A binder at this site had to cover a chemically mixed surface, where helices bearing nonpolar, polar and acidic side chains lay beside loops containing lysine, valine and cysteine. The problem was to bury the nonpolar groups without crowding them or depriving their polar neighbours of partners. The target was a DNA glycosylase/AP lyase H2TH DNA-binding domain-containing protein from Bacillota, possibly represented by a single domain, and the binder was a 126-residue nanobody.

Target sequence: MLDKARSKIDPLSDKFDFEYFKSLYSEEEKKISIKEFLATKQRIPGLGNGVLQDILFIAKIHPRRKMGTLSKEEFFALYTCVKNTLKEMTDKGGRDTEKDLFGNNGGYCTKLSAKTINDPCKVCEGNIIKEAYMGGNIYYCPNCQKK

Starting nanobody: DVQLVESGGGLVQAGGSLRLSCAASGFTFRNDIMYWGRQAPGKGREWVSGIRAYTGKTAYASSVKGRFTISRDNAKNTLYLQMNNLKPEDTALYYCVKSLIDTFLSPEELLLASYWGQGTQVTVSS

Co-folded model of the target and the binder:
């Protein structure tokens, strides 16, 4: 008997492929936001609020965007950004907002965080928005991230 | 809707030049990484060149580096490919490609995480 809660695949594993990512999405998820999809029900273990900000910025998707509005190309892009961003963060010793065992900040330079909120968007030079959503802060560029 | 309309293809002798254009609409062109891709007869699609939105930084496939120049005109929502010293191996259908991700894509990712136009034919005779 499968224990679905304990058998969720780690996004850094080779077993977390596109077919697995697709299996996390069904008709029930069409009306939930991208943030809700990524950050709830332990669908993607270890994907926390600070990590998802950069994933969504790179994928050009607004955190409030409904899952059902993604084209198949956008859905694949989301998968790609989840894999590649988590791998880069791990390879670089964590986000620059975190400290390692020696007190050094991680080497991954966050694009959207409390550290960057006052900087212009690196793509369009517009203002980054910070707002409360789903028990935490979201940071996004309204010009670049399609709702 | 995203629309990418390529033009400027044609028949040219080896050693010649062509300039391709892509008229883009349905999105904020200046915010997106853009590419040229191509598909030679009997082969898969491959990337040719890319240009970043903000920095204008460019990248080229090794087979075209030094001969092709990608550029963009954000005021006209137009992407260009200047192709010089053309070779028969450059014969292909050339596509304008809009990235869905704010980073340069691997060749495999480009096939799936992007929108492709209909293409313009370039034929290089020996």
């Amino acid at each position: 008997m499968l224990d679905k809660a304990r058998s969720k695949i780690d996004p850094l594993s080779d077993k977390f492929d596109f077919e697995y990512f697709k299996s996390l999405y069904s008709e029930e998820e069409k009306k939930i936001s991208i943030k809700e999809f990524l950050a709830t029900k332990q669908r993607i273990p270890g994907l926390g609020n600070g990590v998802l900000q950069d994933i969504l910025f790179i994928a050009k998707i607004h955190p409030r965007r409904k899952m059902g509005t993604l084209s198949k190309e956008e859905f694949f892009a989301l998968y790609t950004c989840v894999k590649n961003t988590l791998k880069e963060m791990t390879d670089k010793g964590g986000r620059d907002t975190e400290k390692d065992l020696f007190g050094n900040n991680g080497g991954y330079c966050t694009k959207l965080s409390a550290k960057t909120i006052n900087d212009p968007c690196k793509v369009c030079e517009g203002n980054i928005i910070k707002e409360a959503y789903m028990g935490g802060n979201i940071y996004y560029c309204p010009n670049c991230q399609k709702k | 809707d995203v629309q990418l309309v390529e033009s400027g293809g044609g028949l040219v002798q080896a050693g010649g030049s062509l300039r391709l254009s892509c008229a883009a609409s349905g999105f904020t062109f200046r915010n997106d990484i853009m590419y040229w891709g191509r598909q030679a007869p009997g082969k898969g699609r491959e990337w040719v060149s890319g240009i970043r939105a903000y920095t204008g930084k460019t990248a080229y496939a090794s087979s075209v580096k030094g001969r092709f120049t990608i550029s963009r005109d954000n005021a006209k929502n137009t992407l260009y490919l200047q192709m010089n010293n053309l070779k028969p191996e450059d014969t292909a259908l050339y596509y304008c490609v809009k990235s869905l991700i704010d980073t340069f894509l691997s060749p495999e990712e480009l096939l799936l995480a992007s929108y492709w136009g209909q293409g313009t034919q370039v034929t290089v005779s020996s």

All structures and outcomes described here were computed, and none was measured. Residues were numbered sequentially along each chain, without an antibody numbering scheme.

Initially, the nanobody's CDR3 lay against the target's helices, with D102 forming a backbone-to-backbone hydrogen bond to target I58 and E109 hydrogen bonding to target N84. CDR1 and CDR2 met the target's loops, where binder D32 formed a salt bridge with target K60. Every substitution was made in the nanobody, and each design was compared with its parent, the best design up to that point.

## Design 1: N31L, Y54G and T103M

N31 in CDR1 and Y54 in CDR2 both rested on target V123, while T103 in CDR3 only grazed target I58. With all three replaced, predicted binding was much stronger, and this design became the parent.

L31 packed against target V123, C124, N143 and C144 and made a backbone hydrogen bond to K60. M103 lay on target I58 and N84, whereas G54 merely brushed K122 and V123. Greater nonpolar burial at positions 31 and 103 probably helped, although no substitution could be credited individually.

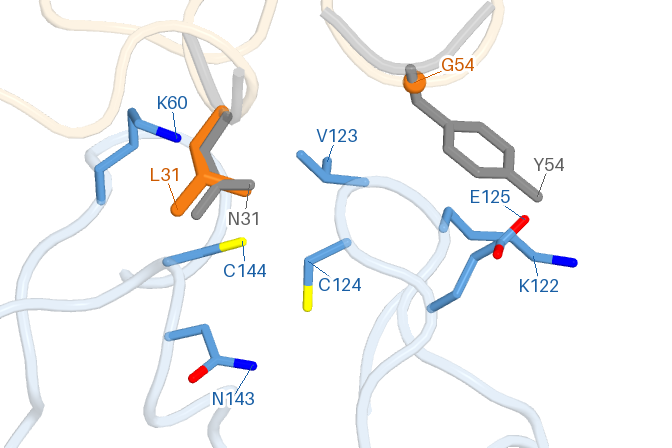
N31L and Y54G near target K60, V123, C124 and C144, with old side chains in gray, new ones in orange and target residues in blue. Each close-up shows one of several predicted models, with close polar atoms joined by dashes; a bond that most other predictions lack is treated as absent in the text.

## Design 2: M103L

The parent's M103, which packed on target I58 and N84, was changed to leucine. The design ranked far lower and was discarded.

It could not be placed on the target with confidence. Since both residues are hydrophobic, shape was the likelier cause: a branched leucine may not fit where flexible methionine did.

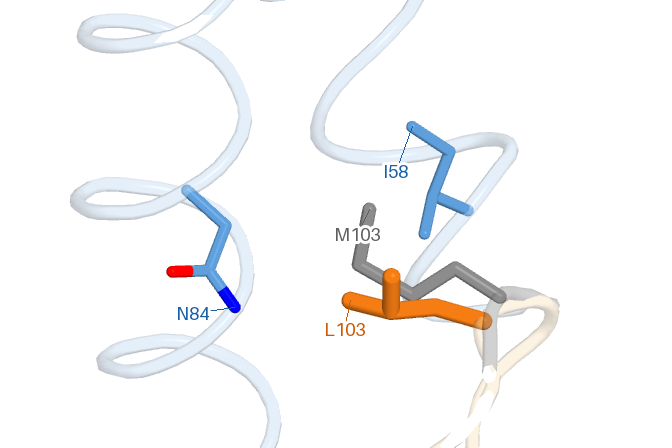
M103L beside target I58 and N84.

## Design 3: L112R

Arginine replaced L112, a CDR3 residue lying against target F76. Computed binding went down sharply, so the parent was retained.

R112 still touched F76, but packing shifted elsewhere. Binder I101 gained target A59 and lost T80, L31 lost target C124, and D102 no longer packed on target I58. This suggested that, in this parent, arginine disturbed the seating of the loops.

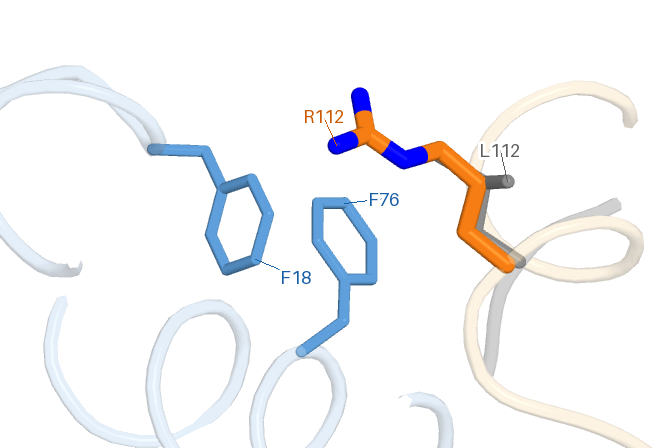
L112R with target F18 and F76.

## Design 4: I101R, D102I and A113S

In CDR3, I101 sat among target I58, A77, T80 and C81, D102 packed and hydrogen bonded with I58, and A113 touched A77. Together the substitutions were predicted to be strongly deleterious, and none was kept.

No reliable binding mode emerged. Placing a long, charged arginine in largely nonpolar surroundings was a plausible cause, but the other changes may have contributed.

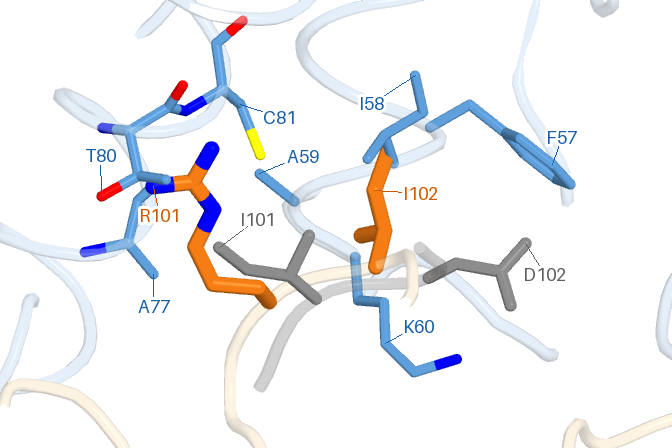
I101R and D102I overlaid on the parent's pose, near target I58, K60, A77 and C81.

## Design 5: L105Q, A113V and Y115F

Within CDR3, L105 skimmed target T80, A113 contacted A77, and Y115 packed on E73 while hydrogen bonding to S71. The modelled interface deteriorated greatly, leaving the parent in place.

The complex was too uncertain for contacts to be assigned. Phenylalanine lacks tyrosine's hydrogen-bonding hydroxyl, and valine might have crowded target A77, but these effects were not separated.

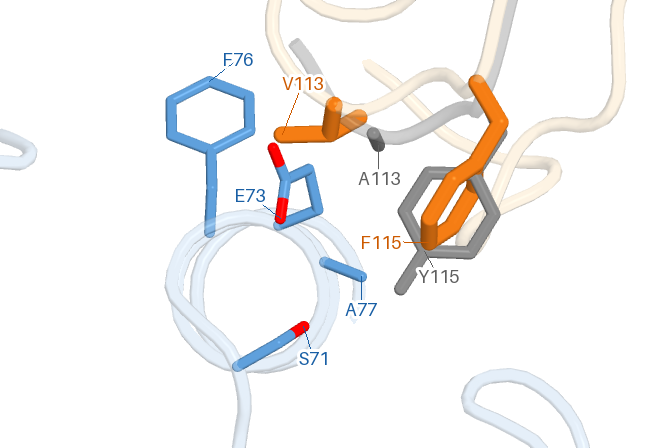
Y115F and A113V superimposed on the parent's pose, with target S71, E73, F76 and A77.

## Design 6: L31M, G54L and A113M

Binder L31 lay against target V123, C124, N143 and C144, G54 was barely in reach of K122 and V123, and A113 met A77. This combination ranked far below the parent and was dropped.

Its orientation on the target was unresolved. Methionine might have been too long at position 113 or a poorer shape at 31. Bulk at 54 was a less obvious explanation, since the starting design had accommodated tyrosine there.

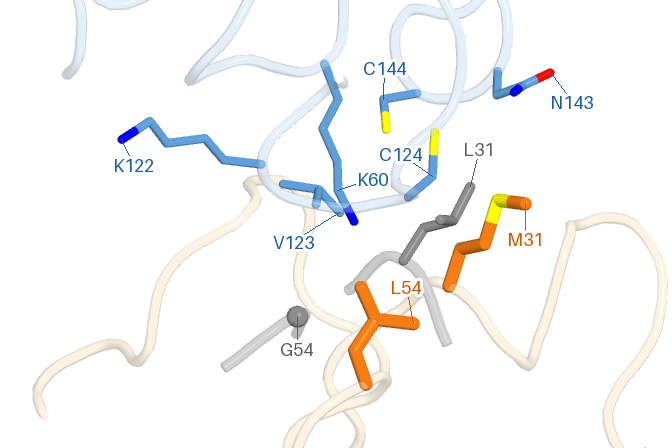
L31M and G54L beside target K122, V123, C124 and C144.

## Design 7: L100M and Y115L

L100 in CDR3 packed on target E73 and E74, and Y115 engaged S71 and E73. Predicted binding was far weaker after their replacement, and neither change was carried forward.

No dependable pose was obtained. Leucine at 115 offered neither a ring nor a hydroxyl, which may have mattered, although methionine at 100 could also have been responsible.

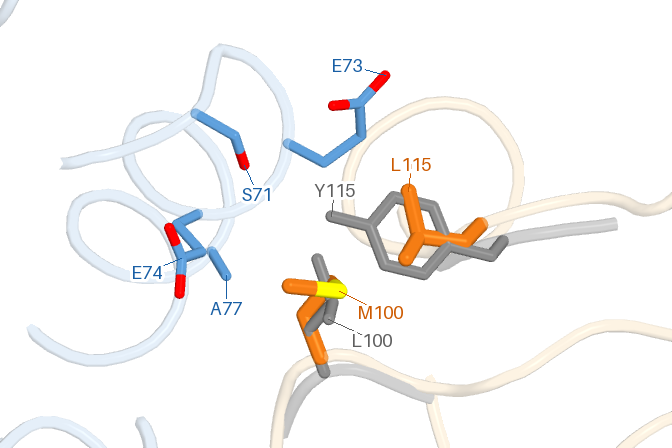
L100M and Y115L near target S71, E73 and E74.

## Design 8: L31W

Tryptophan alone was introduced at L31, which adjoined target V123, C124, N143 and C144 and hydrogen bonded through backbone to K60. Computed binding fell steeply, and leucine was kept.

The nanobody lacked a well-defined placement. The rigid indole was probably too large for the space between the target's loops.

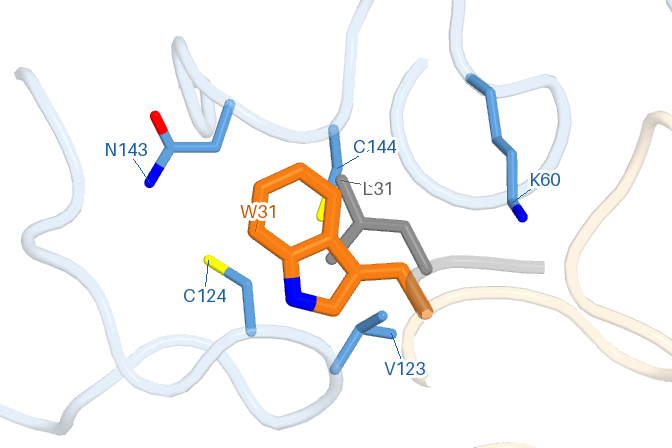
L31W among target K60, V123, C124, N143 and C144.

## Design 9: L31S, D102N and M103P

These substitutions affected L31, on the target's loops around V123 and C144, together with D102 and M103, which both contacted target I58. The set was predicted to be highly deleterious and was rejected.

The prediction gave no trustworthy contacts. Serine offers little nonpolar surface, and proline restricts the backbone, here directly beside the hydrogen bond from binder D102. Either could have accounted for the loss.

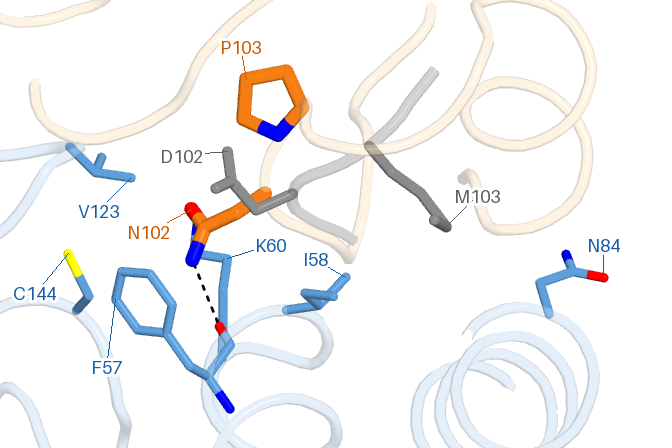
D102N and M103P near target I58, K60 and N84.

## Design 10: A53L, I101R and L112E

A53 in CDR2 lightly touched target V123, I101 packed among I58, A77, T80 and C81, and L112 rested on F76. The resulting design ranked much lower, so the parent stood.

Its binding mode remained uncertain. As in design 4, suspicion fell on arginine at 101, but glutamate beside a phenylalanine and the larger residue at 53 confounded the comparison.

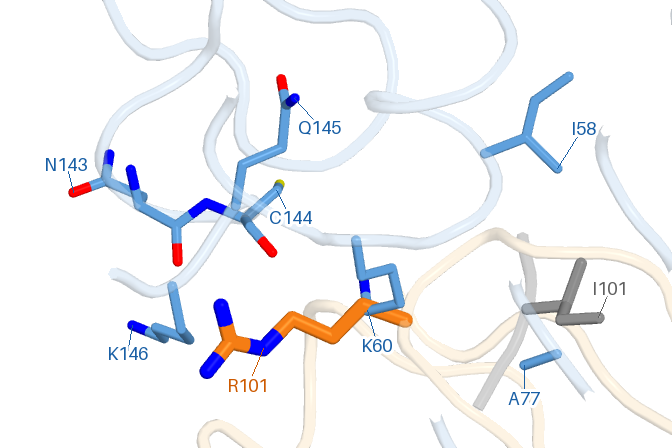
I101R laid onto the parent's pose, with target I58, K60, A77 and C144.

## Design 11: Y115W

Y115, the binder's contact with target S71 and E73, was exchanged for tryptophan. The modelled interface deteriorated markedly, and tyrosine stayed.

No convincing complex was found. Aromatic character alone appeared insufficient, and tyrosine's size or hydroxyl may have been needed, consistent with designs 5 and 7.

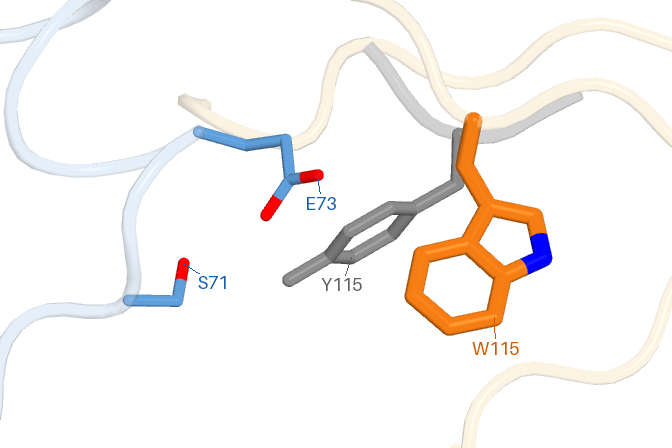
Y115W overlaid on the parent's pose, beside target S71 and E73.

## Design 12: I101V

Valine shortened I101 by one carbon, at its contact with target I58, A77, T80 and C81. Predicted binding was stronger, and this design became the new parent.

V101 kept I58, A77 and C81 but gave up T80, while binder A113 gained contact with target F76. The smaller side chain may have let CDR3 settle more comfortably against the helices while remaining nonpolar.

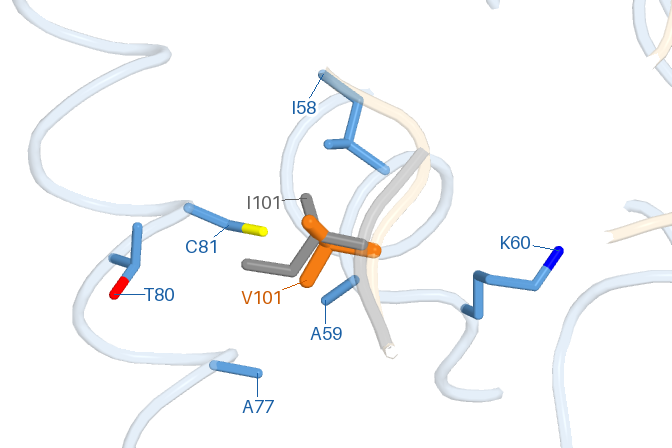
I101V among target I58, A77, T80 and C81.

## Design 13: R30Y and V101Q

R30 in CDR1 had only marginal contact with target C124, whereas V101 packed on I58, A77 and C81. Computed binding went down by a wide margin, and both changes were abandoned.

The model could not position the nanobody reliably. Glutamine, like arginine, was probably too long and polar for position 101, though an effect of Y30 could not be excluded.

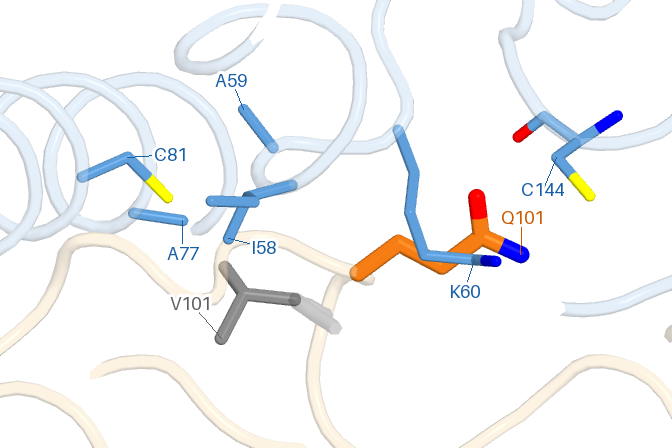
V101Q superimposed on the parent's pose, near target I58, A77 and C81.

## Design 14: L100T

Threonine replaced L100, which in this parent lay on target E73 and A77. The substitution was predicted to be strongly deleterious and was not retained.

T100 made only glancing contact with target A59, K60, E73 and A77, although binder M103 gained T80. The shorter, more polar residue apparently left unfilled the space that leucine had occupied.

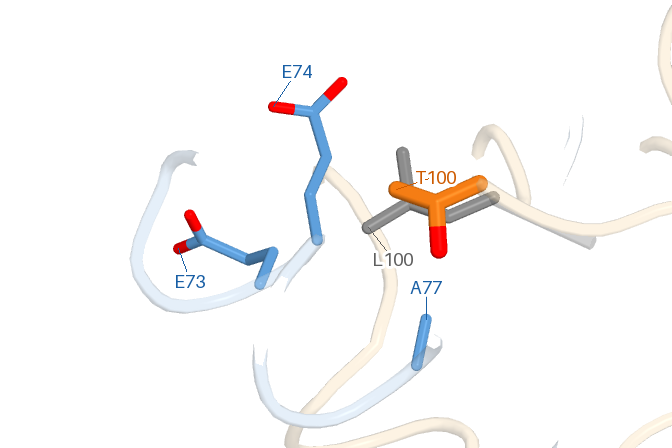
L100T beside target E73, E74 and A77.

## Design 15: P107N and L112R

P107 in CDR3 had no persistent contact with the target, and L112 packed on target F76. With both substituted, the modelled interface improved, making this design the parent.

N107 also lacked stable contacts, but R112 reached target F18 as well as F76, while binder A113 lost F76. Arginine can lay its chain and flat guanidinium group against aromatic rings. Because L112R had been deleterious in design 3, any benefit presumably depended on V101, on a loop loosened by removing proline, or on both.

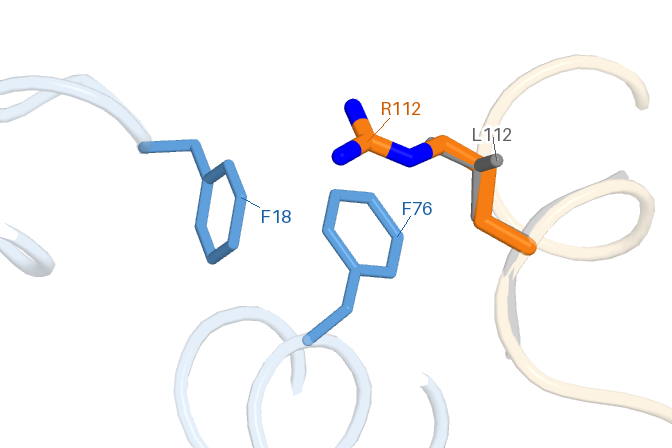
L112R against target F18 and F76.

## Design 16: D102N and R112E

D102 packed on target I58 and shared a backbone hydrogen bond with it, while R112 spanned target F18 and F76. This design ranked lower, and the parent was kept.

N102 preserved the interactions with I58 and added packing on target K60. E112 retained F76 but lost F18. Poorer coverage of the rings was a reasonable explanation, although the loss of aspartate's charge near K60 might also have counted.

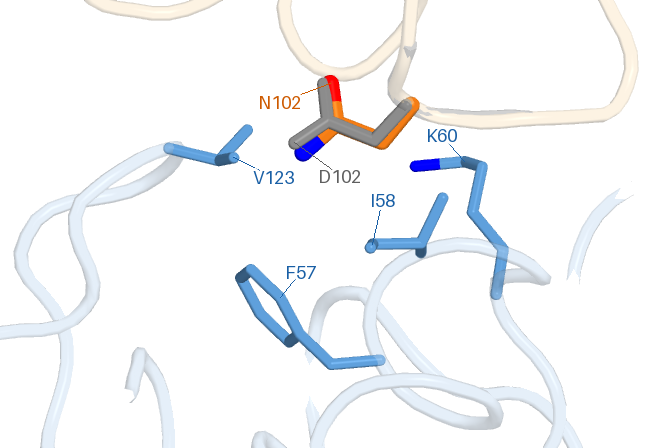
D102N with target F57, I58 and K60.

## The final design and the needs of the site

Design 15 was the best overall, carrying N31L, Y54G, I101V, T103M, P107N and L112R. It ranked far above the starting nanobody, and its interface was predicted with confidence.

Final nanobody: DVQLVESGGGLVQAGGSLRLSCAASGFTFRLDIMYWGRQAPGKGREWVSGIRAGTGKTAYASSVKGRFTISRDNAKNTLYLQMNNLKPEDTALYYCVKSLVDMFLSNEELLRASYWGQGTQVTVSS

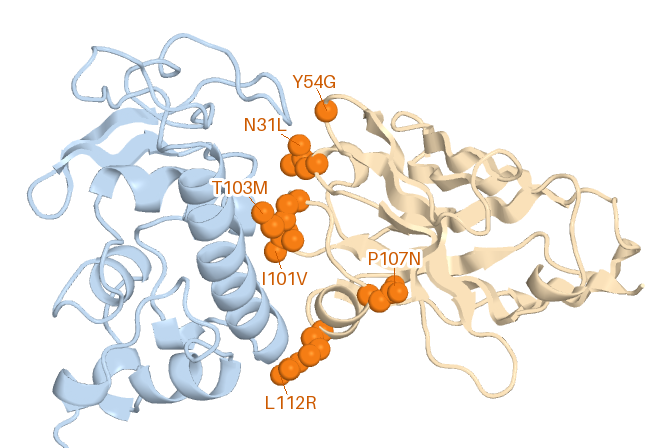
The final complex, with the target in pale blue, the binder in pale orange and side chains that differ from the start as orange spheres.

The predictions favored closely fitted nonpolar side chains: leucine at binder position 31 against target V123 and C124, leucine at 100 against E73, valine at 101 against A77 and C81, and methionine at 103 against I58 and N84. Alanine at 113 remained on target A77, though alternatives were tried only in combination. Arginine at 112 covered target F18 and F76, but was favored only alongside V101 and N107.

The final model also preserved the salt bridge from binder D32 to target K60, the hydrogen bond from E109 to N84, and the backbone hydrogen bonds from L31 to K60 and D102 to I58. Tyrosine remained the preferred residue at 115, although it was not among the final model's contacts.

The predictions argued against tryptophan at 31 or 115, threonine at 100, leucine at 103 and, less directly, long polar side chains at 101. Overall, they favored side chains matched to each space in size and shape, around a preserved set of polar contacts.